Nanobody design review: a Bacillales DUF3888 protein

The target is a DUF3888 domain-containing protein from Bacillales.

Target sequence: MNKTMLPAIILTFLLLSFGGTPKATADTEIIPQDQFPSLLEGAFLRSLGWTILDIMEAHGDTQLFENERIEKISQNNGQYDVTLRVIGFEGAHSPPYKLIRMTIRFPGNGGNANYSVISYSHRIISDKEFEELTKNAMK

Starting nanobody, numbered sequentially like the target: QVQLQESGGGLVQPGGSLRLSCAASGFLISDYLMRWYRQAPGEEREFVAFIRPGTNKTNYADSVKGRFTISRDNGKNTLYLQMNSLKPEDTAVYFCVAWNLDGSLSWGQGTQVTVSS

Predicted starting complex, target first:
């Protein structure tokens, strides 16, 4: 007497879990540093001038700056992260020169903040690096 | 022609006061970030104070906070530095500077301040 084994059909319901579709529209532009800034870059940098100085002061940098460039712009969910750098100087545009880099978010996080500072770094640079960084920068 | 001319320096005893002036011509100081810096013999240039256009926001080096006051008179087109409670370490040549976001920078010849016992 042969026992027939019926195959068990296991019906596995995959719970379709769309735990919120991520709505990330990250878009990143790397700005070429071997070209002079576009008019749009230049206009935007000038509109930020006092903001750049405020950020520098808040991080202990009291020098003046020159030779601004935007390096990168990223967008995510209607906020724009702008990475820019400036050259800090003392006196009559003389060494020591300081490379100052910051990432600024527009609009800022929370409340009615106009911007947020995402990162800030600085370092003393050589005259050779100064020449390279200022070759195609804002005057 | 843009020019800055400092005055009011001199010899003063410790604890004394001086008022420096910086007369500007060829531009309106109300449109510029105006700055004082100083240089002592054998030392690097040191930031002292600035005043912003528009808001008149001020900032000071830690070494001078509470003792020095930057101000300006836009009607006379003149920047001031009131220096109180002067110390020997305040001995330097003091320079005024005009800076704008377009990268323009002008500075004067300086005025000597000597604080000596």
């Amino acid at each position: 007497m042969n026992k027939t084994m019926l195959p068990a059909i296991i019906l596995t319901f995959l719970l379709l879990s769309f735990g919120g579709t991520p709505k990330a529209t990250a878009d990143t532009e790397i700005i070429p540093q071997d070209q002079f800034p576009s008019l749009l870059e230049g206009a935007f940098l000038r509109s930020l001038g006092w903001t750049i100085l405020d950020i520098m002061e808040a991080h202990g940098d009291t020098q003046l700056f020159e030779n601004e460039r935007i390096e990168k712009i990223s967008q995510n969910n209607g906020q724009y992260d702008v990475t820019l750098r400036v050259i800090g100087f003392e006196g009559a545009h003389s060494p020591p020169y300081k490379l100052i880099r910051m990432t600024i978010r527009f609009p800022g996080n929370g409340g009615n903040a106009n911007y947020s500072v995402i990162s800030y770094s600085h370092r003393i640079i050589s005259d050779k690096e100064f020449e390279e960084l200022t070759k195609n920068a804002m005057k | 022609q843009v020019q800055l001319q400092e005055s009011g320096g001199g010899l003063v005893q410790p604890g004394g006061s001086l008022r420096l002036s910086c007369a500007a011509s060829g531009f309106l100081i109300s449109d510029y970030l105006m700055r004082w810096y100083r240089q002592a013999p054998g030392e690097e240039r040191e930031f002292v104070a600035f005043i912003r256009p528009g808001t008149n926001k001020t900032n000071y080096a830690d070494s001078v906070k509470g003792r020095f006051t930057i101000s300006r008179d836009n009607g006379k087109n003149t920047l001031y530095l009131q220096m109180n409670s002067l110390k020997p370490e305040d001995t330097a040549v003091y320079f005024c500077v005009a800076w704008n976001l377009d990268g323009s920078l002008s500075w004067g010849q300086g005025t000597q301040v000597t604080v000596s016992s």

All structures and binding outcomes here are computed predictions, untested by experiment.

Round 1 makes p.Arg52Gly + p.Leu101Met + p.Leu105Val in the starting nanobody, the first reference. Arg52 contacts target Trp50 and Asp54, Leu101 target Arg46, Gly49 and Trp50, and Leu105 target Phe89, Ala92 and His93. Predicted binding is greatly reduced. No reliable complex emerges; losing the Arg52 salt bridge may contribute, but no substitution is isolated.

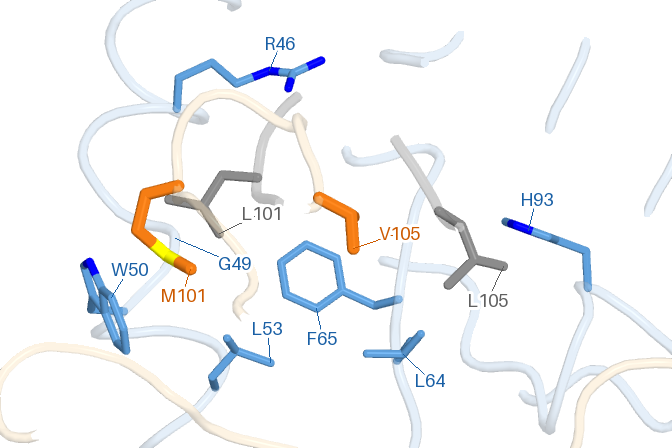
Binder p.Leu101Met + p.Leu105Val near target Trp50 and His93, with old side chains gray, new ones orange and target residues blue. Throughout, dashed lines are the polar contacts of just the one model drawn; the text follows the consensus of the predictions, so the two can differ.

Round 2 tries p.Leu105Glu, replacing the CDR3 leucine beside target Phe89, Ala92 and His93. Predicted binding is essentially unchanged, and the reference stays. Glutamate meets target Gly91 and His93 and hydrogen-bonds to the Ala92 backbone, so polar contacts may offset the lost hydrophobic ones.

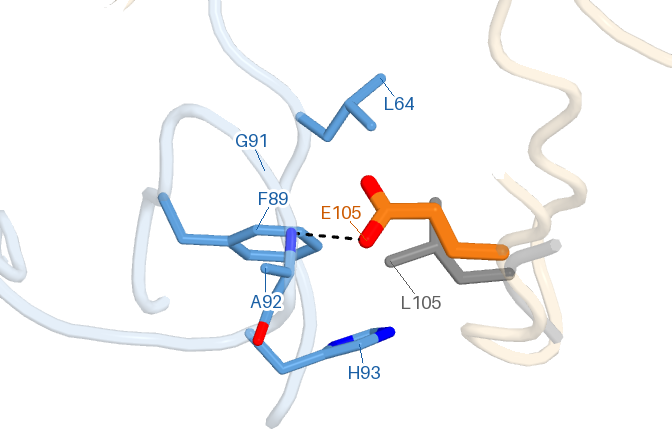
Binder p.Leu105Glu with target Phe89, Gly91, Ala92 and His93.

Round 3 makes p.Phe50Leu in CDR2, where the ring rests against target Glu57. The variant is expected to be a weaker binder. Leucine only grazes target Thr62, while binder Arg52 leaves target Trp50 and binder Lys57 loses target Asp54. The ring probably supports these neighbors.

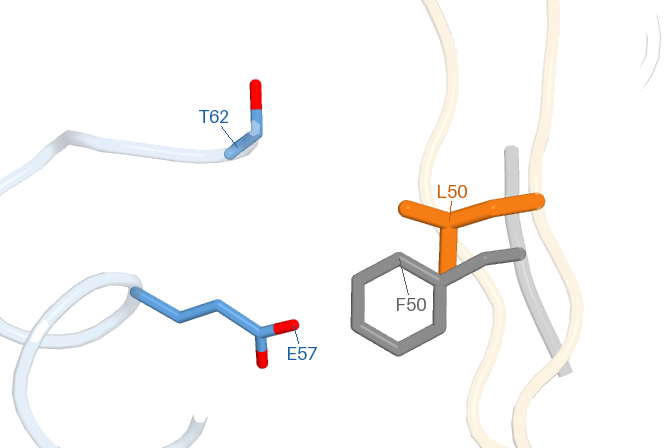
Binder p.Phe50Leu with target Glu57 and Thr62.

Round 4 tests p.Phe50Tyr on that same ring beside target Glu57. Predicted binding is improved, and this becomes the reference. Tyrosine keeps the contact and adds a hydrogen bond to Glu57, while binder Leu33 gains target Leu64. The likely advantage is a hydroxyl donor placed next to a carboxylate.

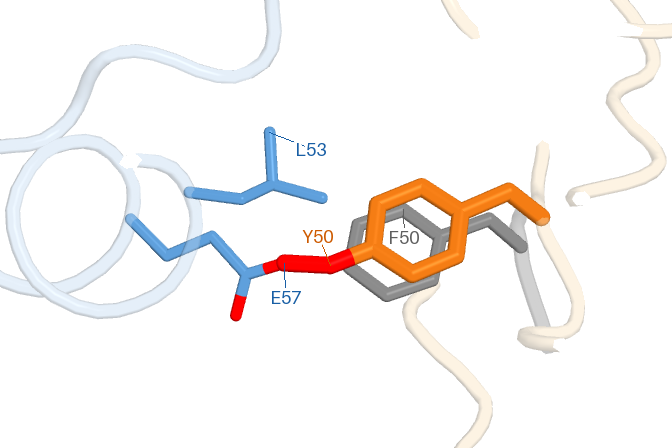
Binder p.Phe50Tyr with target Leu53 and Glu57.

Round 5 introduces p.Leu101Pro in CDR3. The leucine lies against target Gly49 and Trp50, and its backbone hydrogen-bonds to target Arg46. Predicted binding falls. Proline retains Gly49 and Trp50 but loses the hydrogen bond, which may be the cost in this loop context.

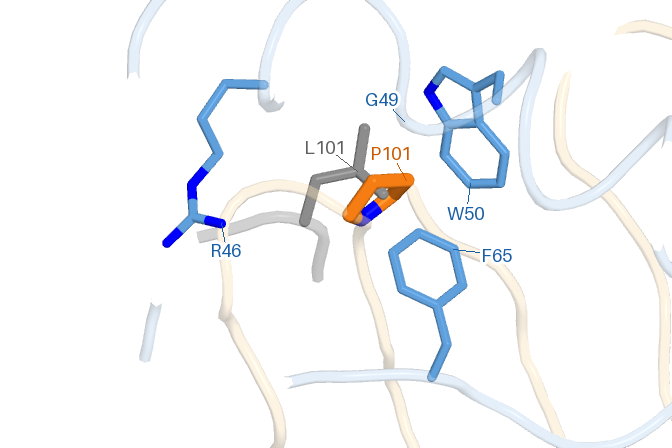
Binder p.Leu101Pro with target Arg46, Gly49 and Trp50.

Round 6 combines p.Asn59Lys + p.Asp102Trp + p.Gly103Lys. Asn59 brushes target Glu57, Asp102 skims target Arg46 and Lys139, and Gly103 has no lasting contact. A weaker binder is expected. Lys59 now leans on target Glu57, Trp102 on target Arg46, and Lys103 just reaches target Glu66; these gains do not explain the decline.

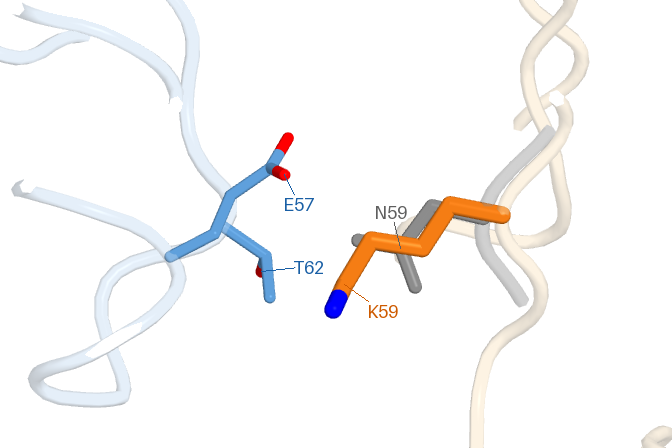
Binder p.Asn59Lys with target Glu57 and Thr62.

Round 7 makes p.Trp99Tyr. This CDR3 tryptophan sits against target Trp50, Leu64 and Phe65, hydrogen-bonding to the Phe65 backbone. Predicted binding drops sharply. Tyrosine keeps Leu64 and the hydrogen bond but loses the contacts with both aromatic residues, suggesting that a single ring cannot span this hydrophobic patch.

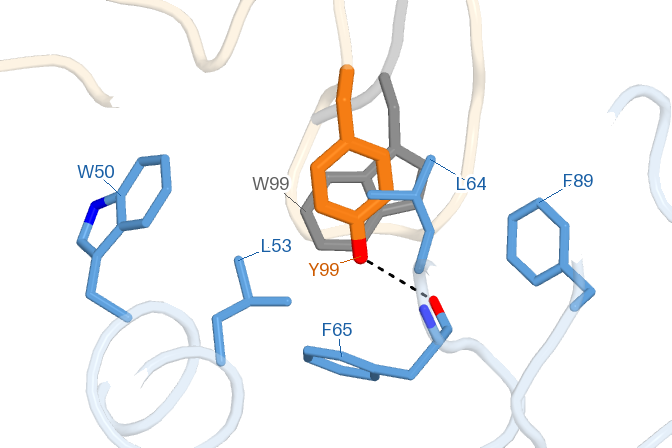
Binder p.Trp99Tyr with target Trp50, Leu64 and Phe65.

Round 8 brings p.Leu33Phe + p.Arg35Gln + p.Pro53Gly. Leu33 touches target Trp50 and Leu64, Arg35 touches target Leu64 and hydrogen-bonds to the Thr62 backbone, and Pro53 meets target Trp50. The result is expected to be a much weaker binder. Its placement is too uncertain to read contacts or apportion the loss.

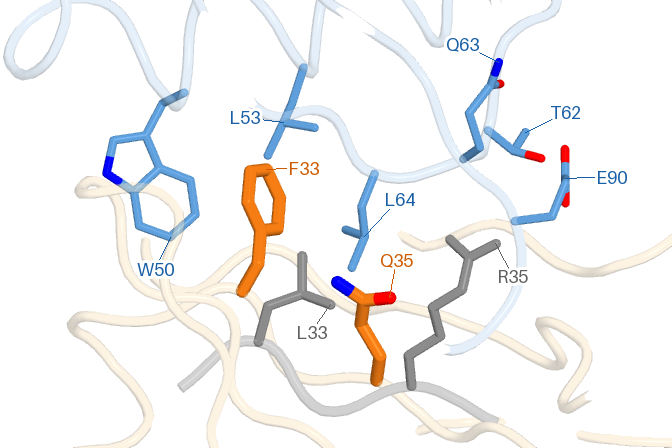
Binder p.Leu33Phe + p.Arg35Gln with target Trp50, Thr62 and Leu64.

Round 9 tries p.Trp99Leu, again replacing the indole against target Trp50, Leu64 and Phe65. Predicted binding is severely reduced. No credible complex forms. Leucine is smaller and has no side-chain donor, so hydrophobicity alone appears insufficient.

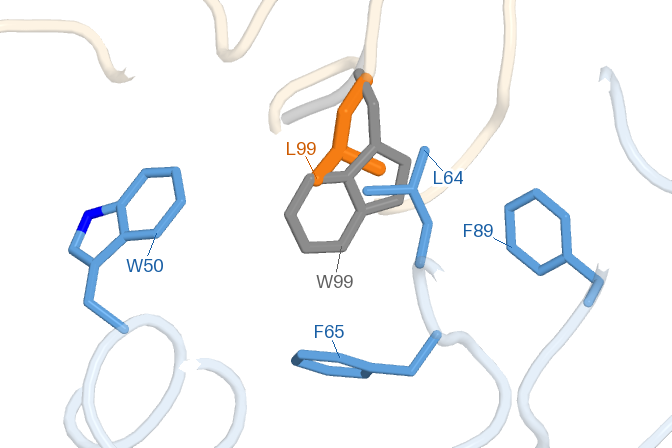
Binder p.Trp99Leu laid onto the earlier design's pose, with target Trp50, Leu64 and Phe65.

Round 10 tests p.Asp102Phe, at the aspartate in marginal contact with target Arg46 and Lys139. Predicted binding is reduced. Phenylalanine settles against Arg46, as tryptophan does in round 6. The contacts give no clear cause, though a bulky aromatic may suit this basic edge poorly.

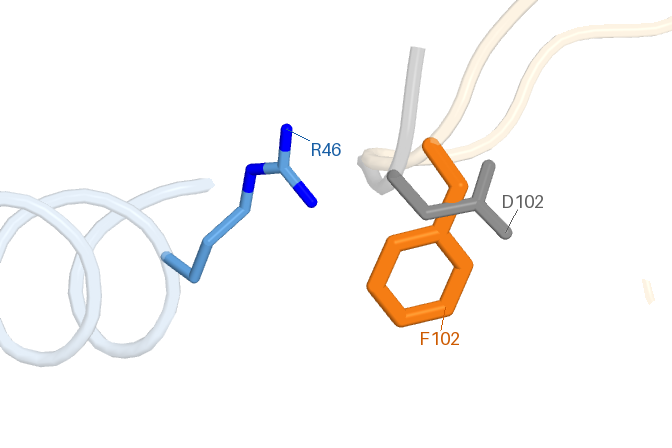
Binder p.Asp102Phe with target Arg46.

Round 11 joins p.Leu33Ile + p.Arg52Lys + p.Asp102Glu. Leu33 contacts target Trp50 and Leu64, and Asp102 skims target Arg46 and Lys139. Arg52 lies along target Trp50 and Leu53, forming salt bridges with Asp54 and Glu57. A far weaker binder is predicted. No dependable pose remains. Each substitution preserves charge, so shape probably matters, though at which position is unresolved.

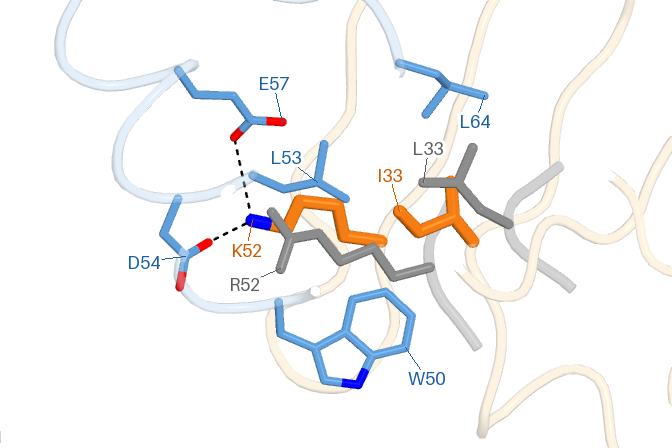
Binder p.Leu33Ile + p.Arg52Lys with target Trp50, Asp54, Glu57 and Leu64.

Round 12 takes p.Leu33Phe alone, at the CDR1 leucine touching target Trp50 and Leu64. Predicted binding is greatly reduced. The ring adds target Leu53, but binder Arg45, Phe47 and Lys57 lose target Ser94, Thr62 and Asp54, respectively. Extra bulk probably shifts the nanobody, and could by itself account for much of round 8.

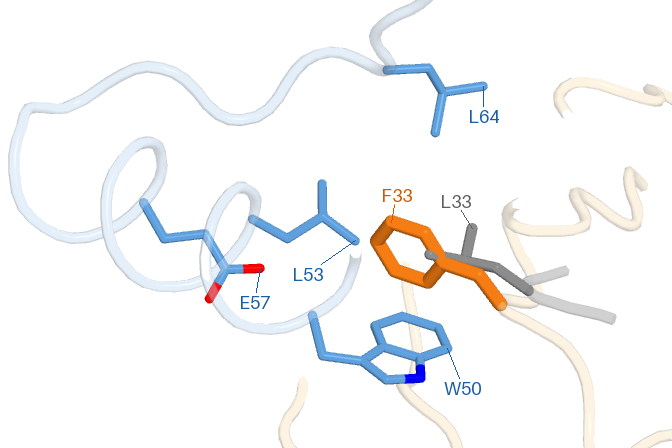
Binder p.Leu33Phe with target Trp50, Leu53 and Leu64.

Round 13 makes p.Arg35Asn + p.Val97Ala + p.Leu101Arg. Arg35 engages target Thr62 and Leu64, Val97 brushes target Leu64 and Gly91, and Leu101 contacts target Arg46, Gly49 and Trp50. The variant is expected to be a weaker binder. Asn35 only grazes target Leu64, Ala97 has no steady partner, and Arg101 hardly reaches target Arg46. Lost hydrogen bonds and lost cover over target Trp50 may both contribute.

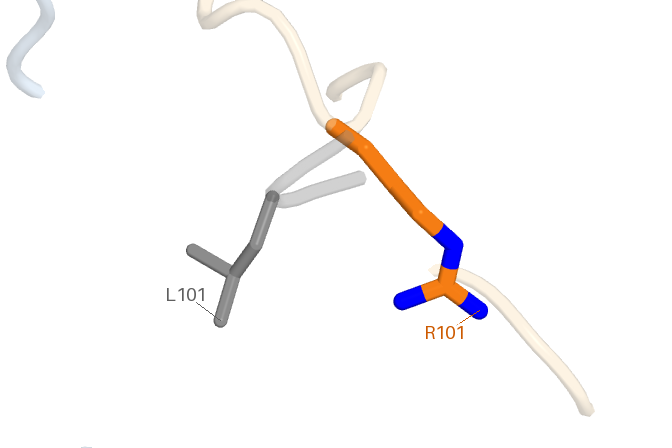
Binder p.Leu101Arg, with the old binder laid onto the new pose and no target residue near enough to draw.

Round 14 combines p.Asn100Thr + p.Leu101Pro + p.Asp102Ala. Asn100 brushes target Trp50, Leu101 contacts target Gly49 and Trp50 with a backbone hydrogen bond to Arg46, and Asp102 skims target Arg46 and Lys139. A stronger binder is expected, and all three enter the reference. Thr100 makes no steady contact, Pro101 holds target Gly49 and Trp50, and the Ala102 backbone now bonds to target Arg46. Since proline alone lowers predicted binding, its new neighbors probably let the loop recover that bond, but neither can be credited individually.

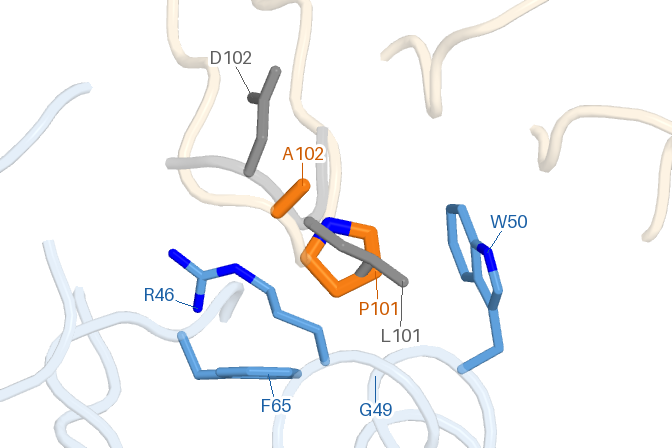
Binder p.Leu101Pro + p.Asp102Ala with target Arg46, Gly49 and Trp50.

Round 15 tries p.Leu33Arg + p.Arg35Met + p.Ala102Gln. Leu33 touches target Trp50 and Leu64, Arg35 engages target Thr62 and Leu64 with a salt bridge to Glu90, and Ala102 bonds to target Arg46. Predicted binding falls steeply. Arg33 gains polar contacts with target Glu57 and Thr62, but Met35 keeps only target Leu64 and Gln102 merely brushes target Arg46. Binder Trp99 also loses its bond to target Phe65, so the losses apparently outweigh the gains.

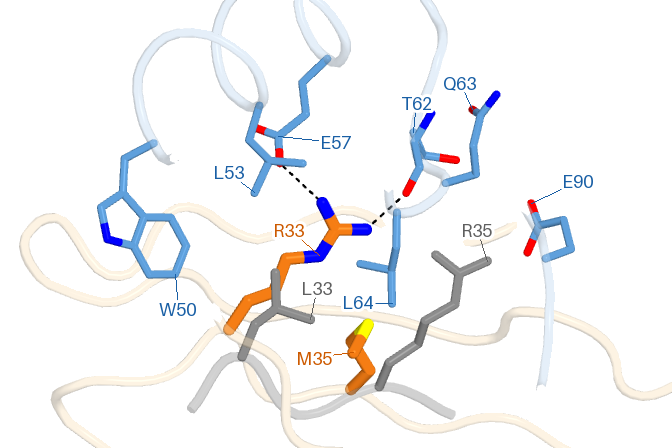
Binder p.Leu33Arg + p.Arg35Met with target Glu57, Thr62, Leu64 and Glu90.

Round 16 makes p.Trp99Lys, at the tryptophan set against target Trp50, Leu64 and Phe65. This is expected to be a much weaker binder. No trustworthy pose is found, plausibly because a flexible, charged chain cannot replace a broad ring on a hydrophobic surface.

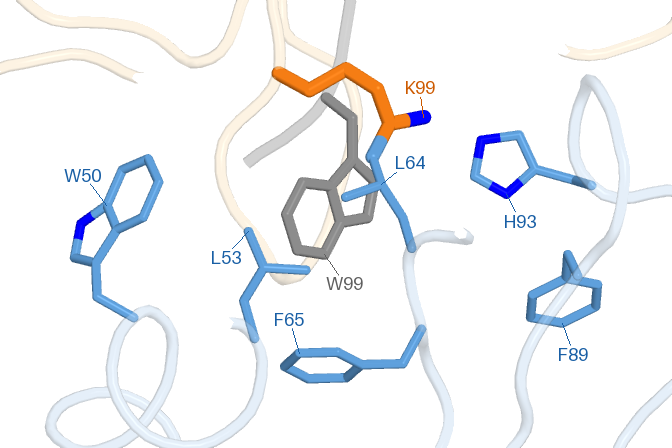
Binder p.Trp99Lys with target Trp50, Leu64 and Phe65.

The best design is that of round 14, carrying p.Phe50Tyr + p.Asn100Thr + p.Leu101Pro + p.Asp102Ala. Its predicted binding is greatly improved over the start, although the modelled interface is only moderately confident.

Final sequence: QVQLQESGGGLVQPGGSLRLSCAASGFLISDYLMRWYRQAPGEEREFVAYIRPGTNKTNYADSVKGRFTISRDNGKNTLYLQMNSLKPEDTAVYFCVAWTPAGSLSWGQGTQVTVSS

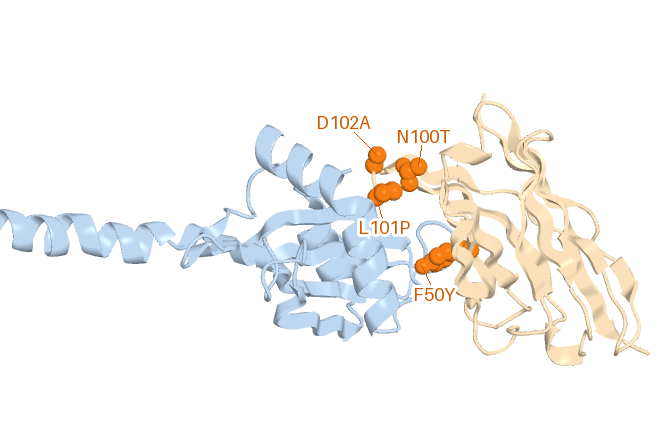
The whole final complex, with the target pale blue, the binder pale orange and side chains differing from the start as orange spheres.

The predictions favor covering the target's Trp50, Leu64 and Phe65 patch with tryptophan at binder position 99 and leucine at 33. They favor tyrosine at binder position 50 to hydrogen-bond with target Glu57. Binder Arg52, facing target Asp54 and Glu57, and binder Arg35, facing target Thr62 and Glu90, look worth keeping, although neither is tested alone. In CDR3, they favor Thr100, Pro101 and Ala102 as a set, with a backbone hydrogen bond to target Arg46. Binder position 105, beside target His93, tolerates leucine or glutamate.

On the binder, the predictions argue against replacing Trp99, enlarging Leu33, removing the ring at 50, placing a large aromatic at 102, or introducing Pro101 alone. They also caution against judging a substitution by its own new contacts, since these can come with losses elsewhere in the interface.